Client: The target is a SpoVG family protein from an unclassified Hydrogenobaculum: MNVYIEKFYSFEVDYRNYRVLGYVDVKLENAVRLKYIKVLQNKLDNSVFLQMPTCKDSKKPFFELLDQNITEYIKQNVLKMLSENL

The starting antibody Fv, numbered sequentially along each chain, is: VH: QVQLVESGGGVVQPGRSLRLSCAASGFTFSKADMHWVRQAPGKGLEWVAVITRNGKYKSYIESVKGRFTISRDNSKNTLYLQMNSLRVEDTAVYYCALDYEGSDEDYFNWGQGTLVTVSS VL: DVVMTQSPLSLAVTLGQPASISCRSTQSLVDIDGETYVNWFQQRPGQSPRRLIYKASKRASGVPDRFSGSESGTDFTLKISRVEAEDVGLYYCMQEFQSPFTFGQGTKVEIK

Structure prediction before any mutation:
Amino acid sequence: MNVYIEKFYSFEVDYRNYRVLGYVDVKLENAVRLKYIKVLQNKLDNSVFLQMPTCKDSKKPFFELLDQNITEYIKQNVLKMLSENL
Amino acid sequence: QVQLVESGGGVVQPGRSLRLSCAASGFTFSKADMHWVRQAPGKGLEWVAVITRNGKYKSYIESVKGRFTISRDNSKNTLYLQMNSLRVEDTAVYYCALDYEGSDEDYFNWGQGTLVTVSS
Amino acid sequence: DVVMTQSPLSLAVTLGQPASISCRSTQSLVDIDGETYVNWFQQRPGQSPRRLIYKASKRASGVPDRFSGSESGTDFTLKISRVEAEDVGLYYCMQEFQSPFTFGQGTKVEIK
Repeated sequence: MNVYIEKFYSFEVDYRNYRVLGYVDVKLENAVRLKYIKVLQNKLDNSVFLQMPTCKDSKKPFFELLDQNITEYIKQNVLKMLSENL
Repeated sequence: QVQLVESGGGVVQPGRSLRLSCAASGFTFSKADMHWVRQAPGKGLEWVAVITRNGKYKSYIESVKGRFTISRDNSKNTLYLQMNSLRVEDTAVYYCALDYEGSDEDYFNWGQGTLVTVSS
Repeated sequence: DVVMTQSPLSLAVTLGQPASISCRSTQSLVDIDGETYVNWFQQRPGQSPRRLIYKASKRASGVPDRFSGSESGTDFTLKISRVEAEDVGLYYCMQEFQSPFTFGQGTKVEIK
């Protein structure tokens, strides 16, 4: 599966238990663009996790990534981009 | 049972430093996030800083960033606030507070406070 | 920053009568875990604060059942069903959702 990180939008907000690092747009198989995937960091262990865009009313995600390899690829590439900008 | 005791307050001139301590007992200190909250004489409460239970994440109000440092020593059950470059507007009673989120219930308990007076 | 606005700032209540204090936030305080991170604290004269209500509506351990909290959107309410002499003091709402954490201005409750 071809996963391409198109852009990372740095936007930091501190919440009680996590910090928002920003948003990422990805392209899958050069065919589907997923926009505004939220990138979050757990404040205790610094692990990164993703939240898909949610419906305002129900808080349910508009879509889900069923293959965790895609999720992990996105996380590792975002982490690499953040470390290169230290 | 739960006890938080602040110390280190006093009267100092602007530009000087103080270090506050908060001694904790009666709970598992390493499982609680810790806060400093201040209250200027006759004024309301103002949150100052938080440190996570493992000490890895810290956050401050903007007016103290670069001047104050929150820290903790979990082996000594002690929370600290290093206050550098003190200003008159930092005059307040400083409270430490524990923030514990457990499976059965949550705690948010306060110490008795220590007075910091910054005056020339 | 999230602003918490309390109303009223001062409240004189006859002993045994109900009291109600409101607090409004400038944004939603509901986290991704579905919890609303709003606390209510009481500060009696000459004492440090104590928590009455957490997560908008949950009564803290040891707090009398005459205290209750509720939420509607960004509006939060602390109610005392029957004010007692020991309820005199300052009451603060606090959001613990987004850093920097913030308090309301406080509400002074007195017996008239």

Consultant: Every structure and ranking here comes from computer prediction, with nothing measured in the lab.

Client: The first round is light-chain Q98L. How does it do?

Consultant: It ranks lower than the starting design, which remains the incumbent. Q98, in CDR-L3, lies against the target's V13 and Y15, and with leucine the complex has no reliable placement. Although those neighbors look suited to a hydrophobic partner, the result suggests that glutamine's polar tip or shape matters.

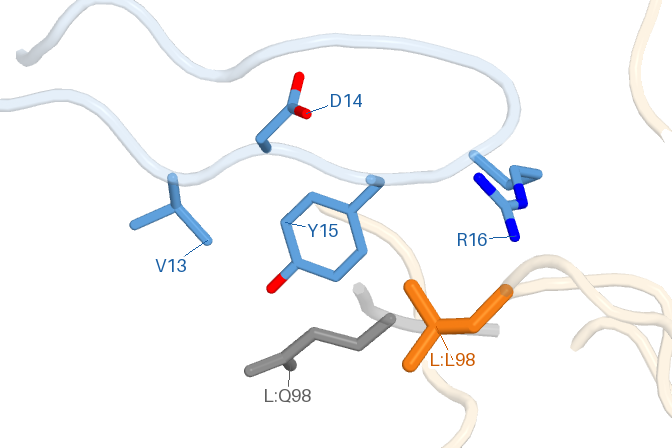
Light-chain Q98L beside target V13, D14, Y15 and R16, with the old side chain gray, the new one orange and the target's residues blue. The close-ups each come from a single predicted structure, whose polar contacts are dashed; only those that persist from model to model count as bonds in the text.

Client: What about heavy-chain N54F with light-chain S99K?

Consultant: The pair ranks lower. N54, in CDR-H2, hydrogen-bonds to the backbone of target L44, while S99, in CDR-L3, rests on target D14 and pairs with it backbone to backbone. The variant's binding mode is uncertain. Phenylalanine has no polar side-chain group to offer L44, but either replacement could be responsible.

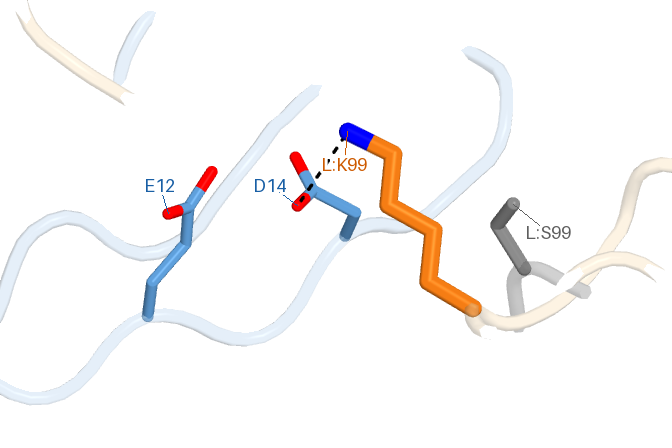
Light-chain S99K near target E12 and D14.

Client: Next is heavy-chain D99L with light-chain F101W.

Consultant: This ranks below the incumbent. Both original residues meet target R16, D99 through a salt bridge from CDR-H3 and F101 through packing from CDR-L3. Leucine removes a countercharge and tryptophan adds bulk, either of which might explain why no dependable complex emerges.

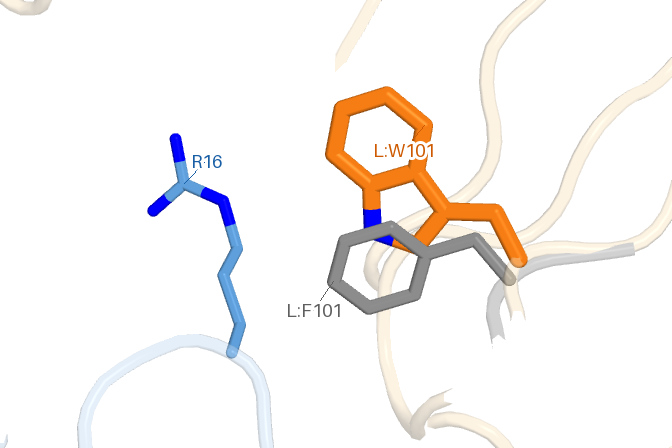
Light-chain F101W with target R16.

Client: And heavy-chain D99Q with light-chain Y37E?

Consultant: Lower again. The D99 salt bridge to target R16 gives way to a neutral amide, and Y37, in CDR-L1, loses the ring that leans on the same arginine. The docking becomes unclear. Moving the negative charge from one position to the other apparently cannot replace the original arrangement.

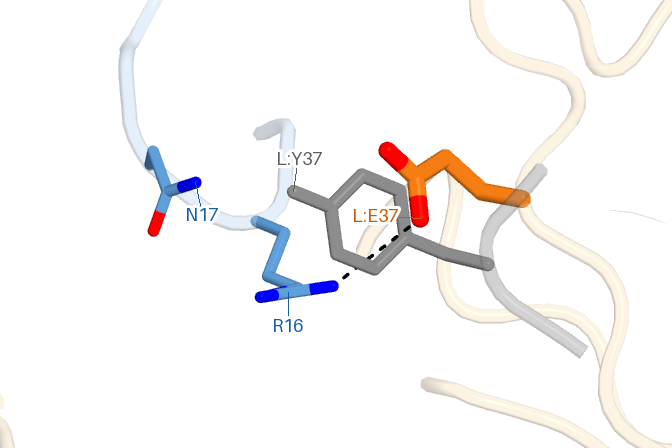
Light-chain Y37E near target R16 and N17.

Client: How does heavy-chain N54V fare with light-chain D31W?

Consultant: The incumbent ranks higher than this variant. N54 bonds to the target's L44 backbone, and D31, in CDR-L1, both touches and hydrogen-bonds to target Y18. Two small polar residues become hydrophobic, and the prediction settles on no convincing arrangement. Their separate effects are unknown.

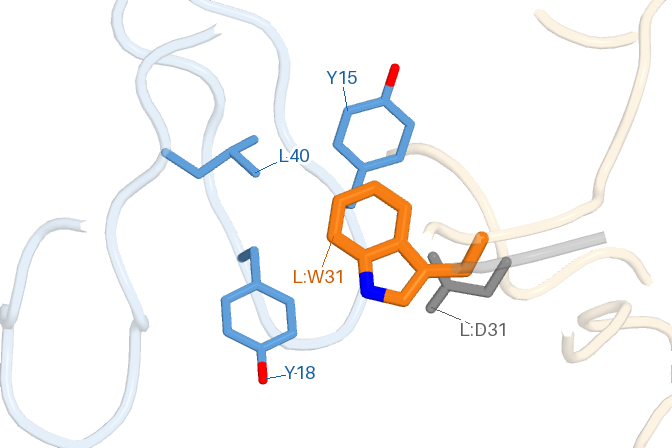
Light-chain D31W with target Y15, Y18 and L40.

Client: What happens with light-chain D31K and F101Y?

Consultant: They rank lower, and the fit to the target is unresolved. Lysine reverses the charge of the residue bonded to target Y18, while tyrosine adds a hydroxyl to the ring against target R16. The reversal is chemically more drastic, though this round cannot assign the blame.

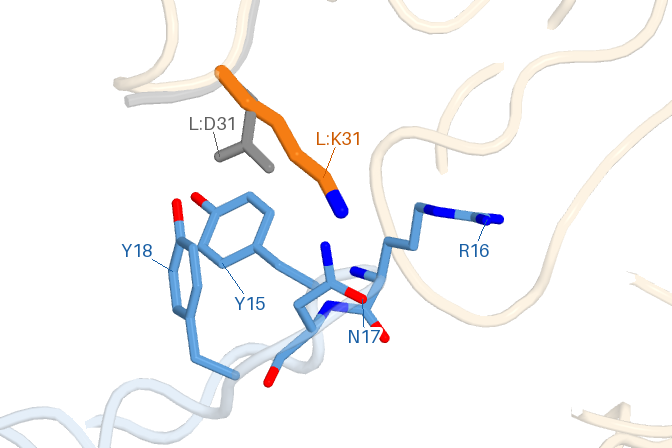
Light-chain D31K, laid onto the earlier design's pose, with target Y15, R16, N17 and Y18.

Client: And light-chain Y37K alone?

Consultant: That also ranks lower. Y37 packs against target R16, whereas the lysine variant yields no trustworthy complex. A positive charge beside arginine may be unwelcome, but glutamate here also belongs to a lower-ranked design, so losing the ring is a plausible common cause.

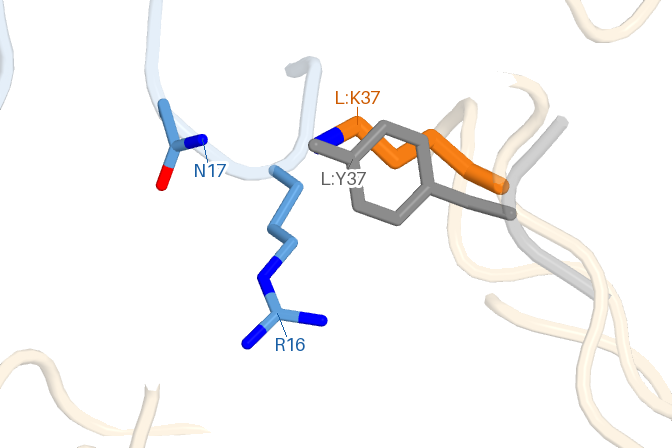
Light-chain Y37K beside target R16 and N17.

Client: What do heavy-chain K56I and light-chain G34E give?

Consultant: A design that ranks higher and becomes the incumbent. In CDR-H2, K56 only grazes target L44, while isoleucine packs against it, a natural hydrophobic match. In CDR-L1, G34 has no consistent partner, while glutamate lies against target K59. The charges are complementary, though no salt bridge is predicted. Light-chain D31 and Y37 also gain hydrogen bonds to target N17. Either replacement, or both, could account for the gain.

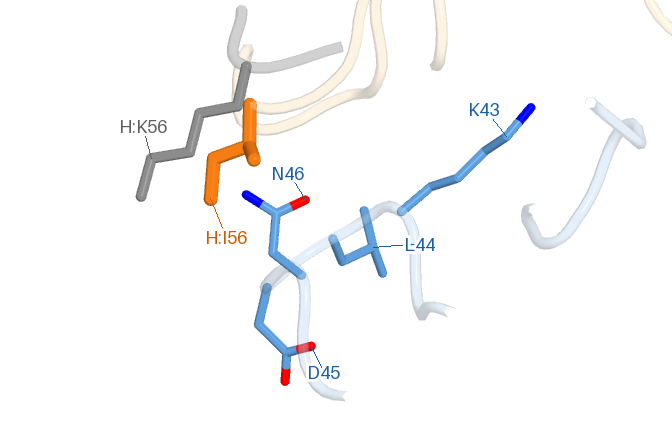
Heavy-chain K56I with target K43, L44, D45 and N46.

Client: On that new background, what does light-chain F97L do?

Consultant: It ranks about level, so the incumbent stays. Like phenylalanine, leucine at this CDR-L3 position packs on target Y15 and bonds backbone to backbone with target R16, suggesting that the ring is dispensable. The hydrogen bonds from light-chain D31 and Y37 to target N17 disappear, as does light-chain Q98's contact with Y15, without evident cost.

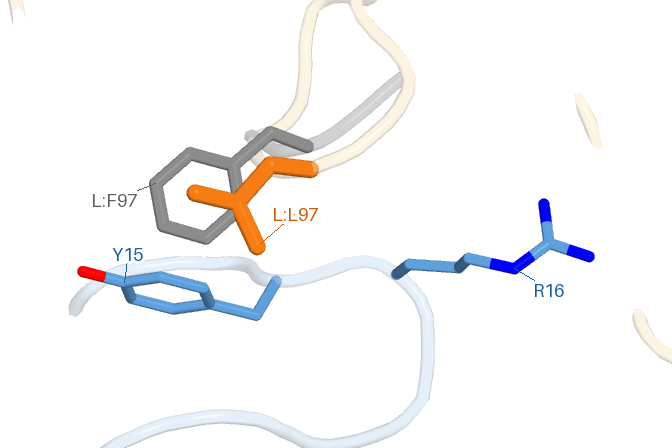
Light-chain F97L beside target Y15 and R16.

Client: What about light-chain D31F alone?

Consultant: It ranks far lower. D31 hydrogen-bonds to target N17 and Y18, and with phenylalanine the antibody finds no credible position. A ring might seem a good partner for Y18, but this site appears to prefer a small, negatively charged hydrogen-bond acceptor. That fits the tryptophan and lysine rounds too.

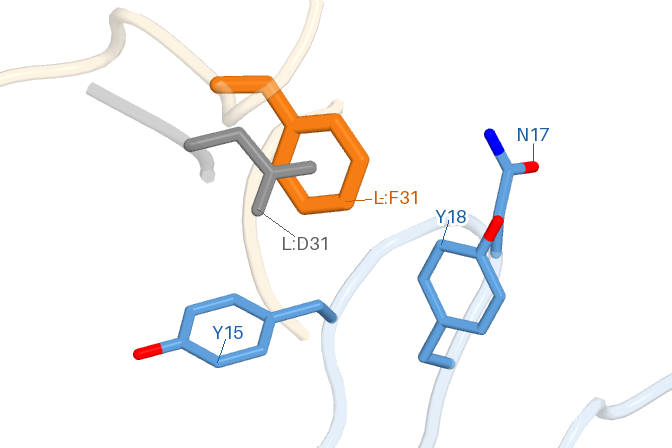
Light-chain D31F with target Y15, N17 and Y18.

Client: Then comes heavy-chain E101Y with light-chain S99N.

Consultant: The ranking is essentially unchanged, and neither is kept. In CDR-H3, tyrosine trades the E101 salt bridge with target R16 for packing against it. Asparagine retains serine's contacts with target D14 and adds a hydrogen bond, while heavy-chain S59 loses its own bond to D14. The salt bridge may be replaceable, or the two replacements may offset each other.

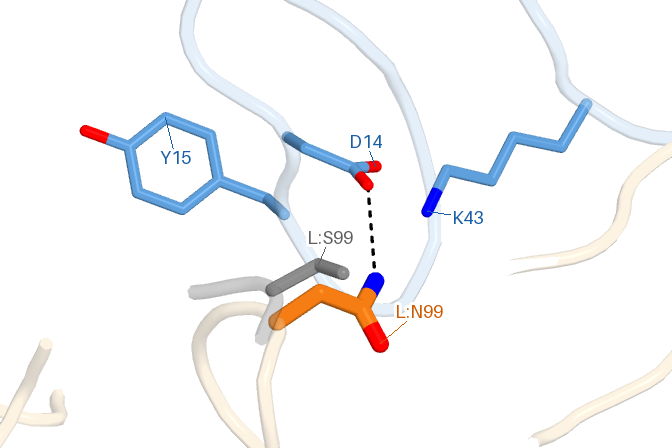
Light-chain S99N with target D14, Y15 and K43.

Client: How about heavy-chain N54M and Y57W?

Consultant: Together they rank lower. N54 touches target L44 and bonds to its backbone. Y57, also in CDR-H2, lies against target D14 and K43 and hydrogen-bonds to D14. The variant lacks a well-defined complex, perhaps because methionine gives up the amide or because tryptophan is too large.

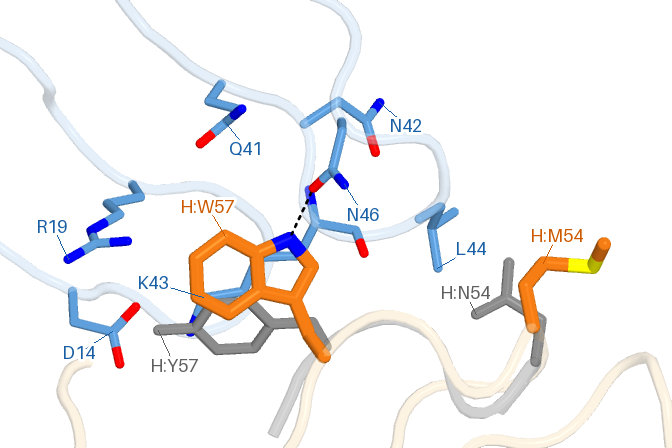
Heavy-chain Y57W and N54M near target D14, R19, K43 and L44.

Client: And heavy-chain Y57V with light-chain D31Q?

Consultant: These fall far lower, leaving the binding mode in doubt. Valine is probably too short to cover target D14 and K43 as tyrosine does. Glutamine can hydrogen-bond, but it is longer than the aspartate serving target N17 and Y18, and uncharged. Either loss might suffice.

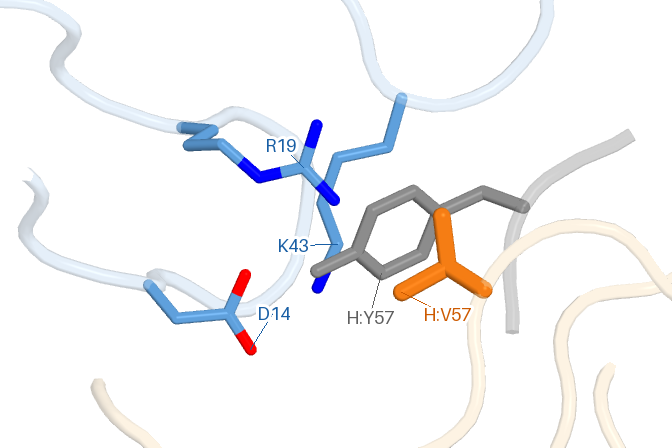
Heavy-chain Y57V with target D14, R19 and K43.

Client: What does light-chain S99I do?

Consultant: It ranks higher and takes over as the incumbent. Isoleucine preserves the backbone hydrogen bond and packing with target D14. Nearby, heavy-chain Y57 gains a hydrogen bond to target K43, and heavy-chain S59 loses one to D14. The contacts do not clearly explain the gain. A branched side chain may fill the space better or steady the backbone, advantages that lysine and asparagine would not necessarily share.

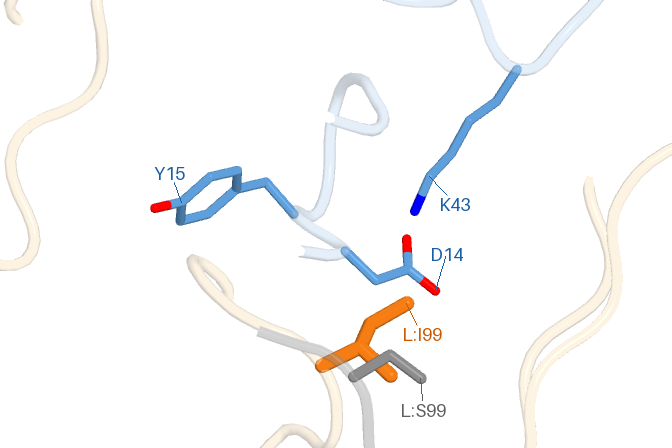
Light-chain S99I beside target D14, Y15 and K43.

Client: With that isoleucine present, how does light-chain F97L fare?

Consultant: It roughly ties with the incumbent and is not carried forward. Leucine again keeps the packing on target Y15 and the backbone bond to target R16. Light-chain D31 and Y37 again lose their bonds to target N17, which suggests those bonds contribute little.

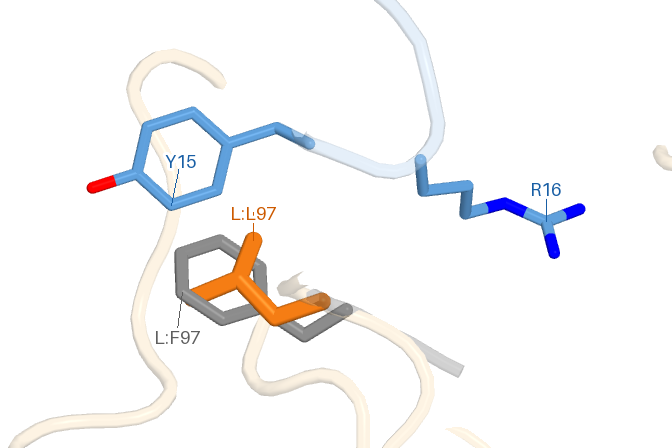
Light-chain F97L with target Y15 and R16.

Client: What about heavy-chain Y57F with light-chain E96D?

Consultant: This pair ranks higher, making it the new incumbent. Phenylalanine gives up tyrosine's hydrogen bonds to target D14 and K43 but still packs on both, so the hydroxyl seems unnecessary in this combination. In CDR-L3, aspartate keeps glutamate's packing and salt bridge with target R16 using a shorter side chain. It may hold the charge more firmly in place, but no new contact explains the gain, and neither replacement is tested alone.

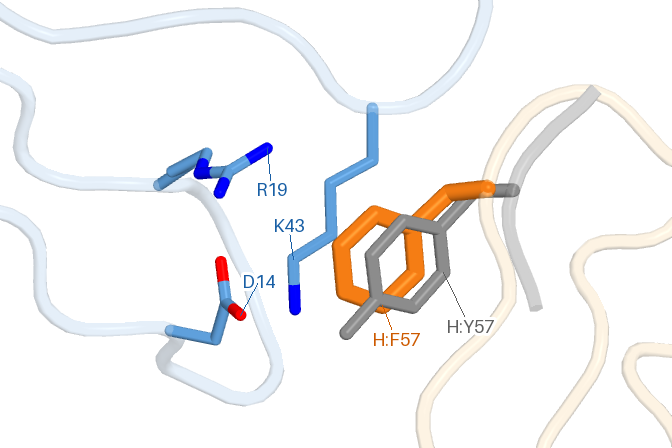
Heavy-chain Y57F with target D14, R19 and K43.

Client: And heavy-chain N54H with light-chain F101K?

Consultant: That design ranks far lower, and its placement is unreliable. Histidine may not reproduce asparagine's bond to the target's L44 backbone. Lysine replaces a ring against target R16 with a like charge that could repel it. The two effects cannot be separated.

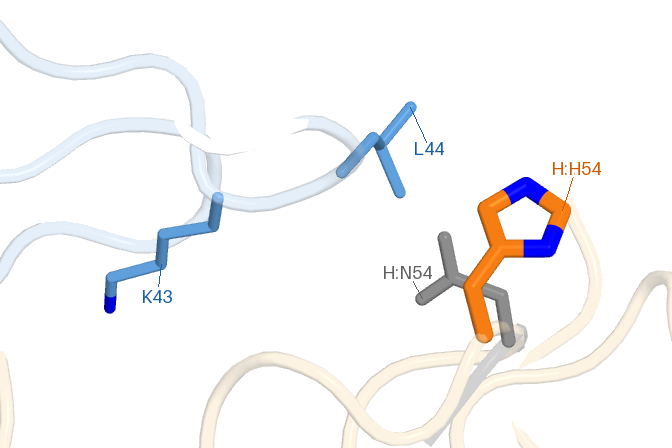
Heavy-chain N54H near target K43 and L44.

Client: Which design comes out best overall?

Consultant: The one carrying heavy-chain K56I and Y57F with light-chain G34E, E96D and S99I. It ranks far higher than the start, although its predicted interface is only moderately confident. Its sequence is: VH: QVQLVESGGGVVQPGRSLRLSCAASGFTFSKADMHWVRQAPGKGLEWVAVITRNGIFKSYIESVKGRFTISRDNSKNTLYLQMNSLRVEDTAVYYCALDYEGSDEDYFNWGQGTLVTVSS VL: DVVMTQSPLSLAVTLGQPASISCRSTQSLVDIDEETYVNWFQQRPGQSPRRLIYKASKRASGVPDRFSGSESGTDFTLKISRVEAEDVGLYYCMQDFQIPFTFGQGTKVEIK

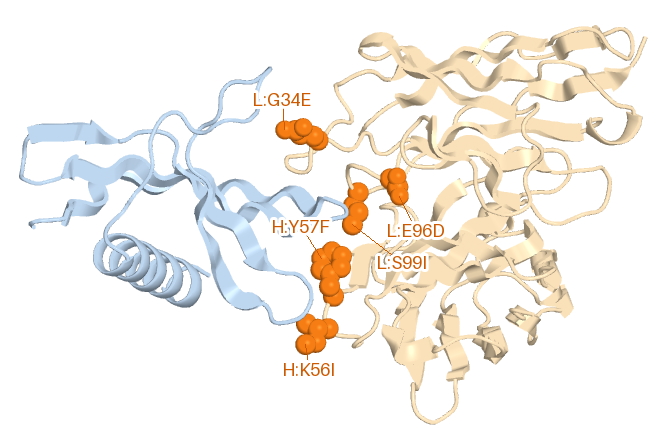
The whole final complex, with the target pale blue, the binder pale orange and the side chains that differ from the start as orange spheres.

Client: So what does this target want from a binder?

Consultant: The predictions favor surrounding target R16 with acids and aromatic rings. Heavy-chain D99 and E101 and light-chain D96 supply salt bridges, while light-chain Y37 and F101 pack against it. Heavy-chain E101 may tolerate tyrosine.

Along target V13 to R16, they favor CDR-L3 backbone pairing, with glutamine at light-chain 98, isoleucine at 99, and phenylalanine or leucine at 97. Target Y18 is best served by aspartate at light-chain 31, with light-chain I32 alongside.

On the CDR-H2 side, they favor phenylalanine at heavy-chain 57 against target D14 and K43, and asparagine at 54 for the target's L44 backbone, with heavy-chain T52 and R53 packing on that leucine. Heavy-chain I56 and light-chain E34 are favored as a pair, though their direct contacts are not evident in the final model, where light-chain V30 meets target K59.

The clearest things to avoid, each shown by a single replacement, are light-chain D31F, Y37K and Q98L. Replacing heavy-chain N54 or D99 or light-chain F101, or putting valine or tryptophan at heavy-chain 57, also looks unfavorable in the predictions, but that evidence comes only from paired replacements.